An isoleucine on an exposed strand sits in the middle of the site we are looking at, offering a branched, hydrophobic side chain among threonines and valines. The target is a bacterial repeat domain-containing protein from Albitalea terrae, and the binder is a nanobody.

Here is the target: MAASCGGGGSDAGSPPFGTAGSGGLSPTKPTTPTSGTQALTVTVIGSGSVISSPAGVNCTSVCTTSFSRGTLVQLTATPGTGVTFSGWTGDCTGQSCSVSMTTDHKVVATFQ

And here is the starting nanobody: EVQLVESGGGLVQAGGSLRLSCVASGIFDGFYWAAWYRQPPGNERDWVATIRGERLSYADSVKGRFTVSRDNAKNTLYLQMNSLEPEDTATYYCWDVDRFIWGQGTLVTVSS

The predicted pose of the binder on its target:
């Protein structure tokens, strides 16, 4: 068995798991890497559901899902029985919603 | 900083009535688009009712029993709950849709 991977310092730079600090300042928490996740909050008004591509959102009420930074997320709204999709508000507008996860996003899907 | 504070929850027998209030504190120029949600014990937060301008919408499970209204002279949103059932037991939250502000919740317990 060859030991040619003896220079395996690639995992030496792994960031520690962040423990959530309390009371404002985190006294010893190391800085997390910039390649993180962004939160997408989906709020559903009325009777319906929202799913995402790539998968991560499957929401009928109030949901927050994390995506890798830079992910382009497409949201599909499906009305419940007897209602129609009225549209998106928040960080989307109109009848279609696609958000680039370069920052946190909040969207509202309304069914009536 | 604007805060929403719900009140009017409590213990009530099945068939009874309660009126919930949601009062905005701080600098606030009235509700336009607001909603009530509820979170039954051990469950997710579910949509209950919405007011947007003059349009009112209700979840099927509460239609005909609950009424949402507002009094913007008092910066207050109301939920009148009649013919209460044990399944209505939940923490009730108001939500200002445009400002993305949630209240802290008020507990309603309906005994059989």
């Amino acid at each position: 068995m060859a030991a040619s991977c003896g220079g395996g310092g690639s995992d030496a730079g792994s960031p520690p798991f962040g423990t959530a600090g309390s009371g404002g300042l985190s006294p010893t928490k190391p800085t997390t890497p910039t390649s993180g996740t962004q939160a997408l909050t989906v709020t559903v008004i009325g009777s319906g559901s929202v799913i995402s591509s790539p998968a991560g959102v499957n929401c009928t009420s109030v949901c927050t899902t994390s995506f890798s930074r830079g992910t382009l997320v497409q949201l599909t709204a499906t009305p419940g029985t007897g209602v129609t999709f009225s549209g998106w508000t928040g960080d989307c507008t109109g009848q279609s919603c696609s958000v680039s996860m370069t920052t946190d996003h909040k969207v509202v899907a309304t069914f009536q | 900083e604007v805060q929403l504070v719900e009140s009017g929850g409590g213990l009530v027998q099945a068939g009874g009535s309660l009126r919930l209030s949601c009062v905005a504190s701080g600098i606030f120029d009235g509700f336009y688009w607001a909603a009530w949600y509820r979170q039954p014990p051990g469950n997710e937060r579910d949509w209950v009712a919405t007011i947007r301008g003059e349009r009112l919408s209700y979840a099927d499970s509460v239609k005909g029993r609950f009424t949402v209204s507002r009094d913007n002279a008092k910066n207050t949103l109301y939920l009148q709950m009649n013919s209460l059932e044990p399944e209505d037991t939940a923490t009730y939250y108001c939500w200002d849709v445009d400002r993305f502000i949630w209240g802290q919740g008020t507990l309603v317990t309906v005994s059989s």

All the structures and binding effects I describe are predictions from a model, with no laboratory measurement behind them. Numbering runs sequentially along each chain and follows no antibody scheme.

At the outset, the binder's Trp33, Trp47, Thr50, Trp95 and Val97 surround that isoleucine, target Ile45. On one flank, binder Arg55 hydrogen-bonds to target Gln112; on another, binder Phe100 lies against target Gly90, Lys106 and Val108. We compare each mutant with the best design so far, which I call the parent sequence.

We begin with Thr50→His + Ser57→Phe + Trp95→Tyr + Val97→Ala, and predicted affinity increases. In CDR2, His50 stays against target Ile45 and adds a hydrogen bond to Gln112, which Phe57 also reaches where serine had no stable partner. In CDR3, Tyr95 keeps only target Thr43, and Ala97 leaves Val108 and just grazes Ile45. Binder Arg55 loses its hydrogen bond, and Phe100 loses target Lys106. We cannot credit any one replacement, but together they become the parent sequence.

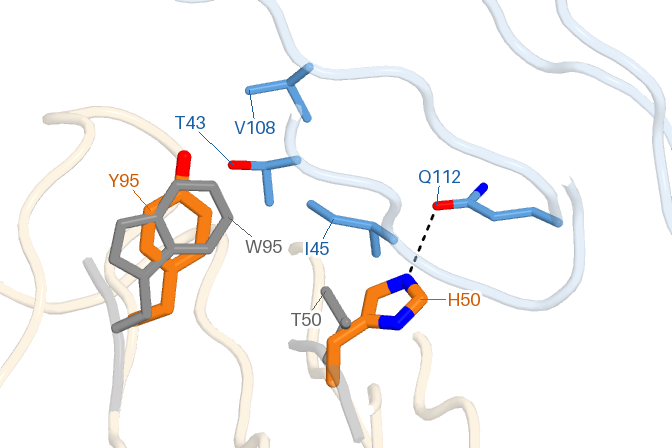
Trp95→Tyr and Thr50→His near target Thr43, Ile45, Val108 and Gln112, with old side chains gray, new ones orange and target residues blue. Throughout, dashed lines are the polar contacts of just the one model drawn; some don't hold up in repeat predictions, and the text doesn't count them.

Asp29→Ser, in CDR1, is predicted to be neutral. Neither side chain settles against the target, which probably explains why removing the charge matters so little. The parent sequence stays as it is.

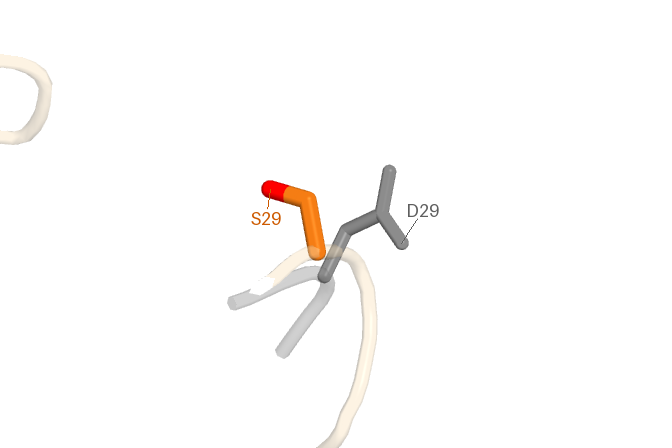
Asp29→Ser, with no target residue near enough to draw.

With Tyr95→Glu, the modelled interaction gets much weaker. Tyrosine rests on target Thr43, whereas the mutant cannot be placed reliably on the target at all. A likely reason is the cost of burying a carboxylate against an uncharged, partly hydrophobic patch.

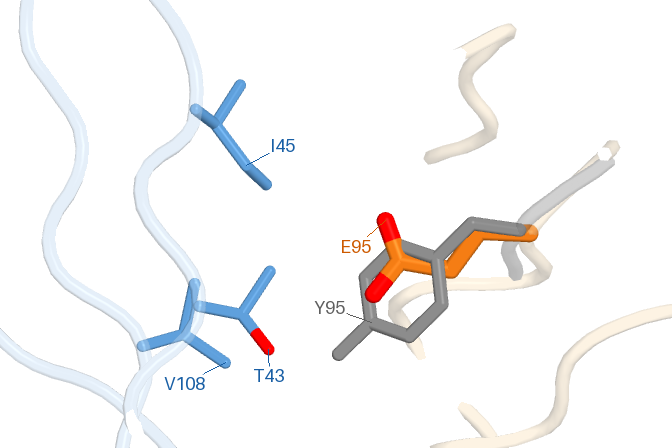
Tyr95→Glu, overlaid on the parent pose beside target Thr43, Ile45 and Val108.

The mutant Trp33→Lys + Arg52→Lys + Tyr95→Thr + Phe100→Arg underperforms badly in silico. It removes rings that cover target Thr43, Ile45, Thr89, Gly90, Val108 and Thr110, and no convincing complex emerges. Trading aromatic surface for charged and polar groups plausibly hurts, though the individual effects are inseparable.

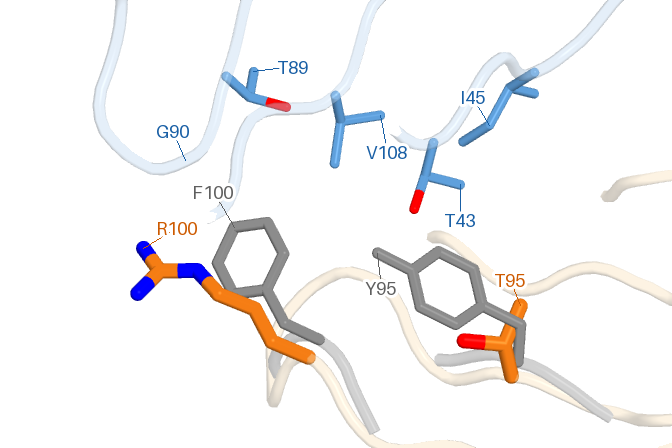
Phe100→Arg and Tyr95→Thr, overlaid on the parent pose near target Thr43, Ile45, Gly90 and Val108.

Now take Asp29→Ser + Phe100→Met, for which predicted affinity is higher. Ser29 still has no lasting contact. Met100, in CDR3, keeps the phenylalanine's contacts with target Gly90 and Val108 and recovers Lys106, perhaps because a flexible chain fits along the lysine's hydrocarbon stem. Since Ser29 alone is neutral, methionine is the likely contributor. We carry both forward.

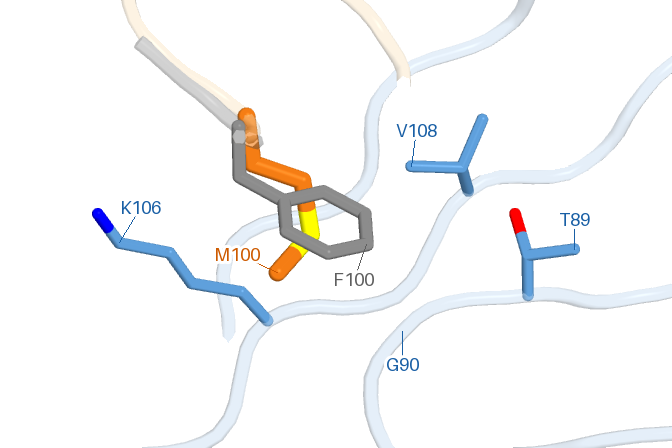
Phe100→Met beside target Thr89, Gly90, Lys106 and Val108.

Trp33→Phe, in CDR1, outperforms the parent sequence in silico. The smaller ring gives up target Thr89 but holds Ile45 and Thr110, and binder Tyr95 now reaches target Ile45 too. My inference is that less bulk lets the neighboring rings close around the isoleucine. Phe33 joins the parent sequence.

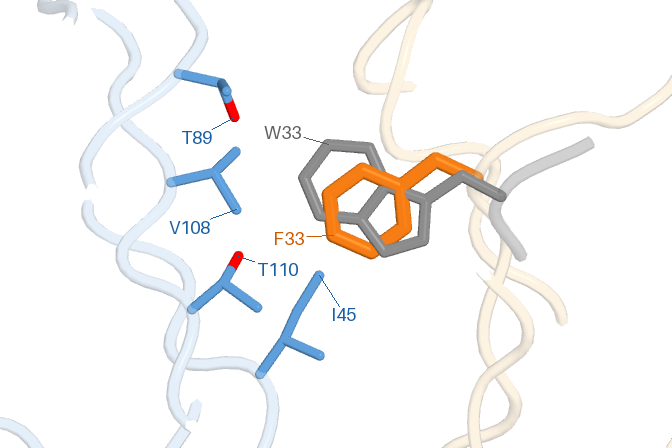
Trp33→Phe with target Ile45, Thr89, Val108 and Thr110.

For Tyr95→Asn, predicted affinity decreases. The tyrosine lies across target Thr43 and Ile45, while asparagine only brushes Ile45. A short, polar amide seems unable to cover the same surface.

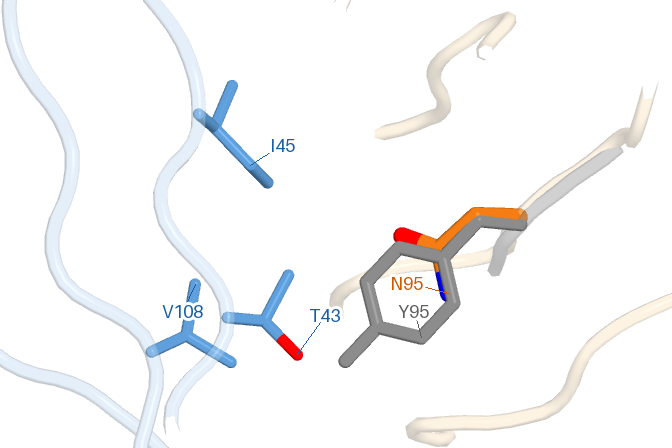
Tyr95→Asn facing target Thr43, Ile45 and Val108.

Phe33→Met + Ala97→Trp is predicted to be strongly deleterious. In the parent sequence, Phe33 presses on target Ile45 and Thr110, with Ala97 at the edge of Ile45; the mutant has no dependable binding geometry. Losing the ring at 33, crowding at 97, or both could be responsible.

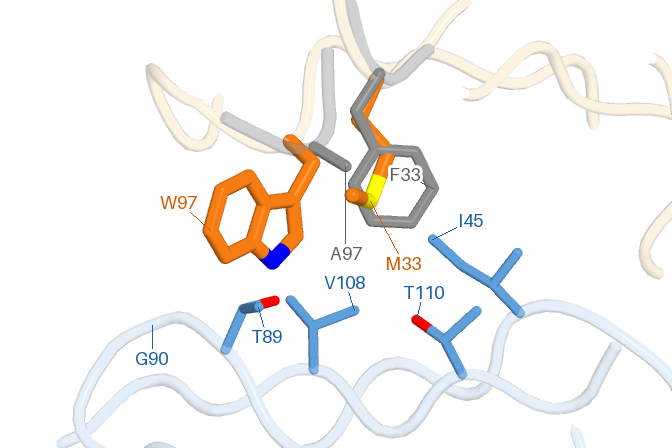
Ala97→Trp and Phe33→Met, overlaid on the parent pose near target Ile45, Thr89, Val108 and Thr110.

With His50→Thr + Phe57→Asn, the modelled interaction gets weaker. Threonine still meets target Ile45, but the hydrogen bond to Gln112 disappears, and Asn57 hardly reaches that glutamine. This suggests that holding Gln112 is useful, without telling us which replacement costs more.

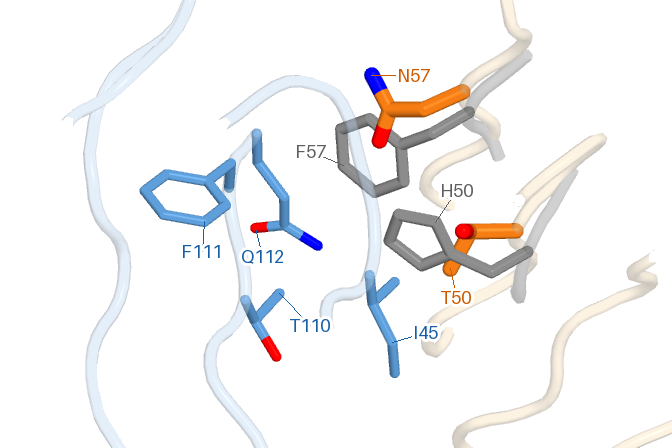
His50→Thr and Phe57→Asn with target Ile45, Thr110, Phe111 and Gln112.

Next is Ala97→Tyr, and predicted affinity is much lower. Where alanine only skims target Ile45, tyrosine contacts Thr89 and Val108 and hydrogen-bonds to Thr89. Binder Arg52 also gains a hydrogen bond to target Gln112, while binder Met100 loses target Val108. The ring may displace its neighbor, but the contacts do not explain so large a drop.

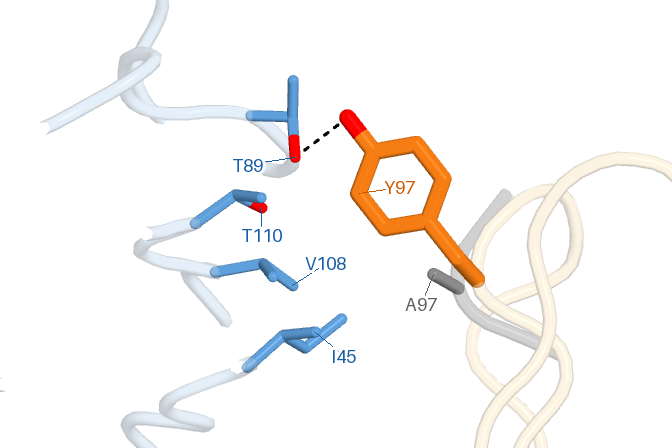
Ala97→Tyr among target Ile45, Thr89, Val108 and Thr110.

Arg55→Val + Tyr95→Leu underperforms in silico. Binder position 55, in CDR2, loses a marginal contact with target Gln112, and Leu95 only grazes target Thr43 and Ile45. I suspect the lost ring matters more, which would mean that hydrophobicity alone is insufficient at 95.

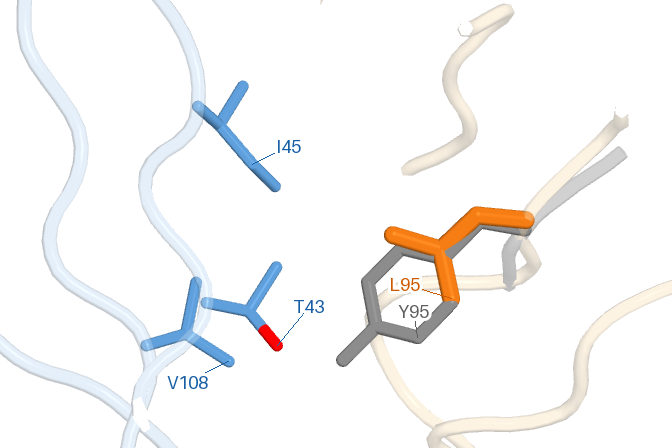
Tyr95→Leu beside target Thr43, Ile45 and Val108.

When we combine Phe33→Trp + His50→Leu + Tyr95→Thr + Ala97→Leu, predicted affinity decreases sharply. All these positions border target Ile45 in the parent sequence, and the mutant's placement is uncertain. Leucine cannot supply histidine's hydrogen bond to target Gln112, and the redistributed bulk may also spoil the fit.

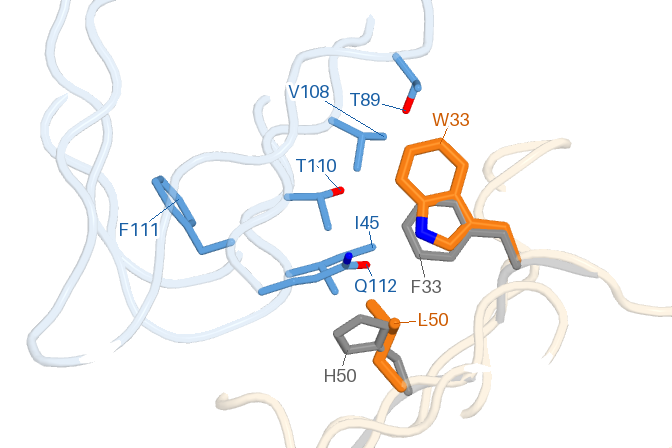
Phe33→Trp and His50→Leu, overlaid on the parent pose near target Ile45, Thr89, Thr110 and Gln112.

His50→Asn + Arg52→Asn + Phe57→Leu + Tyr95→Arg is predicted to be highly deleterious. It alters the group around target Gln112 and puts a charge where tyrosine covers target Thr43 and Ile45. Either could matter, but we have no trustworthy complex to inspect.

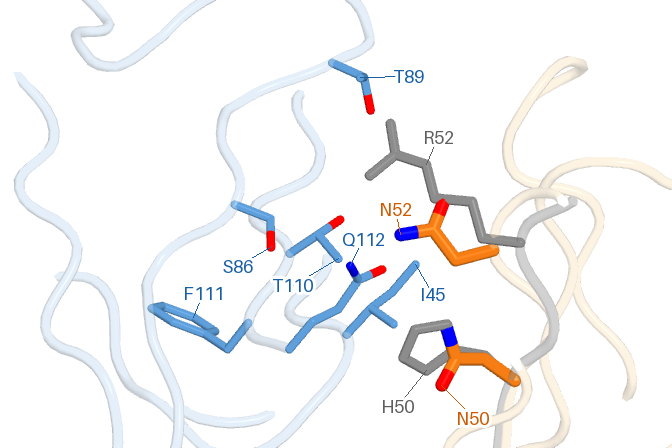
Arg52→Asn and His50→Asn, overlaid on the parent pose near target Ile45, Ser86, Thr110 and Gln112.

Arg55→Met leaves predicted affinity essentially unchanged. Both side chains merely brush target Gln112, so the positive charge appears dispensable here. The parent sequence keeps its arginine.

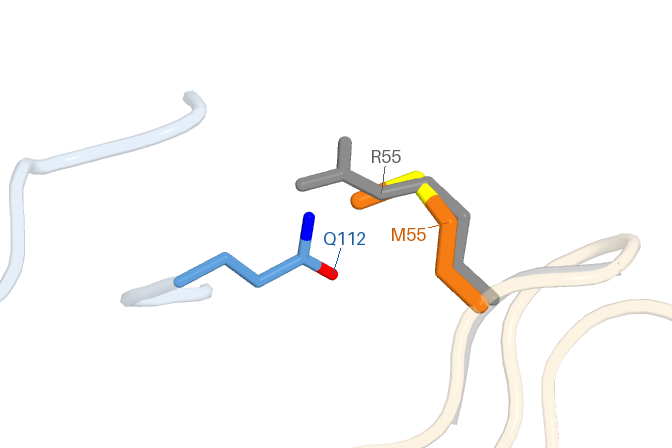
Arg55→Met next to target Gln112.

What about Tyr95→Trp? Predicted affinity is lower. Tryptophan, the starting residue, retains target Thr43 and Ile45 and adds Val108, so lost contact is no explanation. The larger ring system may simply fit less comfortably among its neighbors.

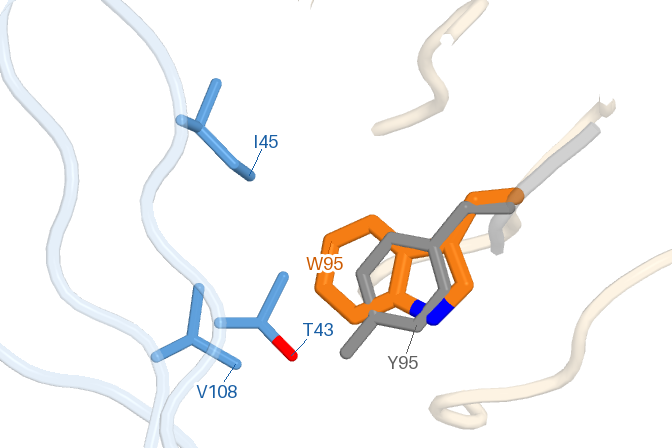
Tyr95→Trp against target Thr43, Ile45 and Val108.

Under Phe33→Tyr + Arg52→Lys + Tyr95→Trp + Ala97→Leu, the modelled interaction gets far weaker. Each replacement keeps its broad chemical class, yet no reliable arrangement is found. Binder positions 33, 95 and 97 all adjoin target Ile45 and all grow, so overcrowding is a reasonable guess.

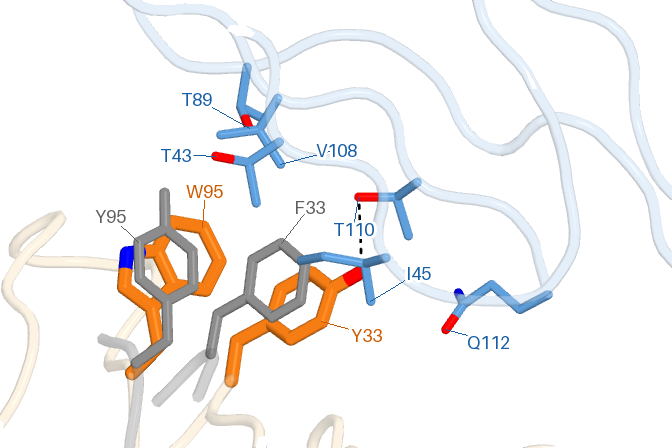
Tyr95→Trp and Phe33→Tyr with target Thr43, Ile45, Val108 and Thr110.

Arg55→Lys is predicted to be neutral. Lysine keeps the charge but drops arginine's faint contact with target Gln112, again suggesting a peripheral position. We do not carry it forward.

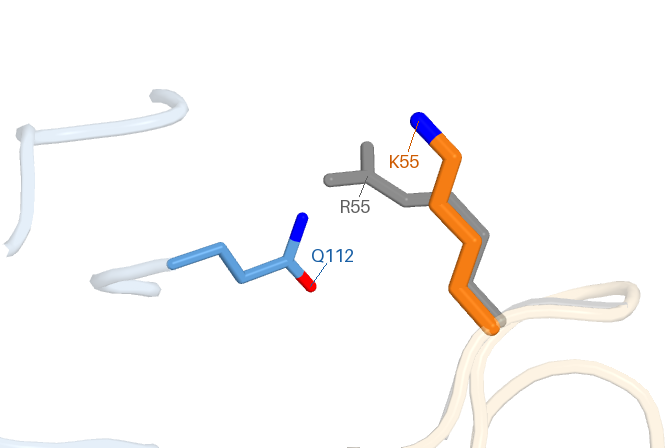
Arg55→Lys near target Gln112.

The pair Tyr95→Asn + Met100→Leu underperforms the parent sequence in silico. Asn95 loses target Thr43 and scarcely meets Ile45, while Leu100 keeps target Lys106 but leaves Gly90 and Val108. Asn95 is already deleterious alone, so leucine's own effect remains open.

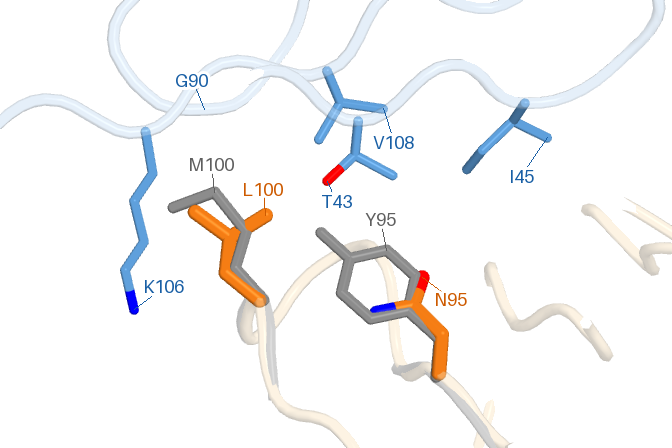
Met100→Leu and Tyr95→Asn with target Thr43, Ile45, Gly90, Lys106 and Val108.

For Arg52→Ser + Phe57→Ile, predicted affinity decreases steeply. Arginine lightly touches target Ser86, Thr89, Thr110 and Gln112, whereas serine grazes only Gln112. Ile57 still rests on that glutamine, and binder Arg55 now joins it. These modest shifts do not readily account for the loss, although arginine's reach or phenylalanine's flat face may matter more than the contacts imply.

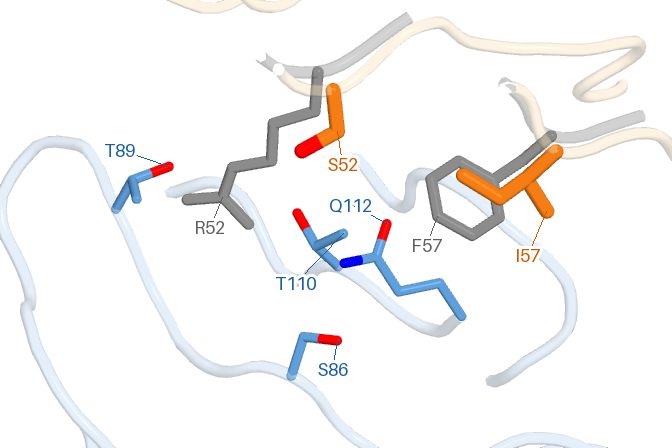
Arg52→Ser and Phe57→Ile with target Ser86, Thr89, Thr110 and Gln112.

The best design overall therefore carries Asp29→Ser + Trp33→Phe + Thr50→His + Ser57→Phe + Trp95→Tyr + Val97→Ala + Phe100→Met. Its predicted affinity is much higher than that of the starting nanobody, and its interface is modelled with confidence.

Here is its sequence: EVQLVESGGGLVQAGGSLRLSCVASGIFSGFYFAAWYRQPPGNERDWVAHIRGERLFYADSVKGRFTVSRDNAKNTLYLQMNSLEPEDTATYYCYDADRMIWGQGTLVTVSS

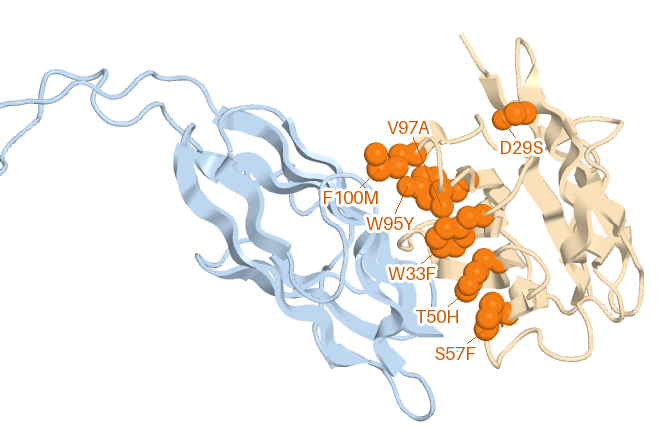
The whole final complex, with the target pale blue, the binder pale orange and side chains that differ from the start as orange spheres.

So what does this target want from a binder? The predictions favor a snug aromatic enclosure for target Ile45, built from binder Phe33, Trp47, His50 and Tyr95. Size matters, since phenylalanine at 33 and tyrosine at 95 each outperform tryptophan, and alanine at 97 far outperforms tyrosine. On the flanks, they favor a hydrogen-bonding His50 together with an aromatic Phe57 at target Gln112, and a flexible Met100 across target Gly90, Lys106 and Val108.

The binder's framework also contributes in the model: Tyr37 hydrogen-bonds to the backbone of target Val44, Arg45 makes a backbone hydrogen bond with target Ser61, and Trp102 leans on target Val62. These positions, like binder Trp47, are never varied, so their preferences are unknown. Binder positions 29 and 55 tolerate the single replacements tried, while Arg52 is never replaced alone and is prudent to keep. The predictions argue against charged or short side chains at 95, against stripping away the partners of target Gln112, and against extra bulk around target Ile45, even when that bulk brings new contacts.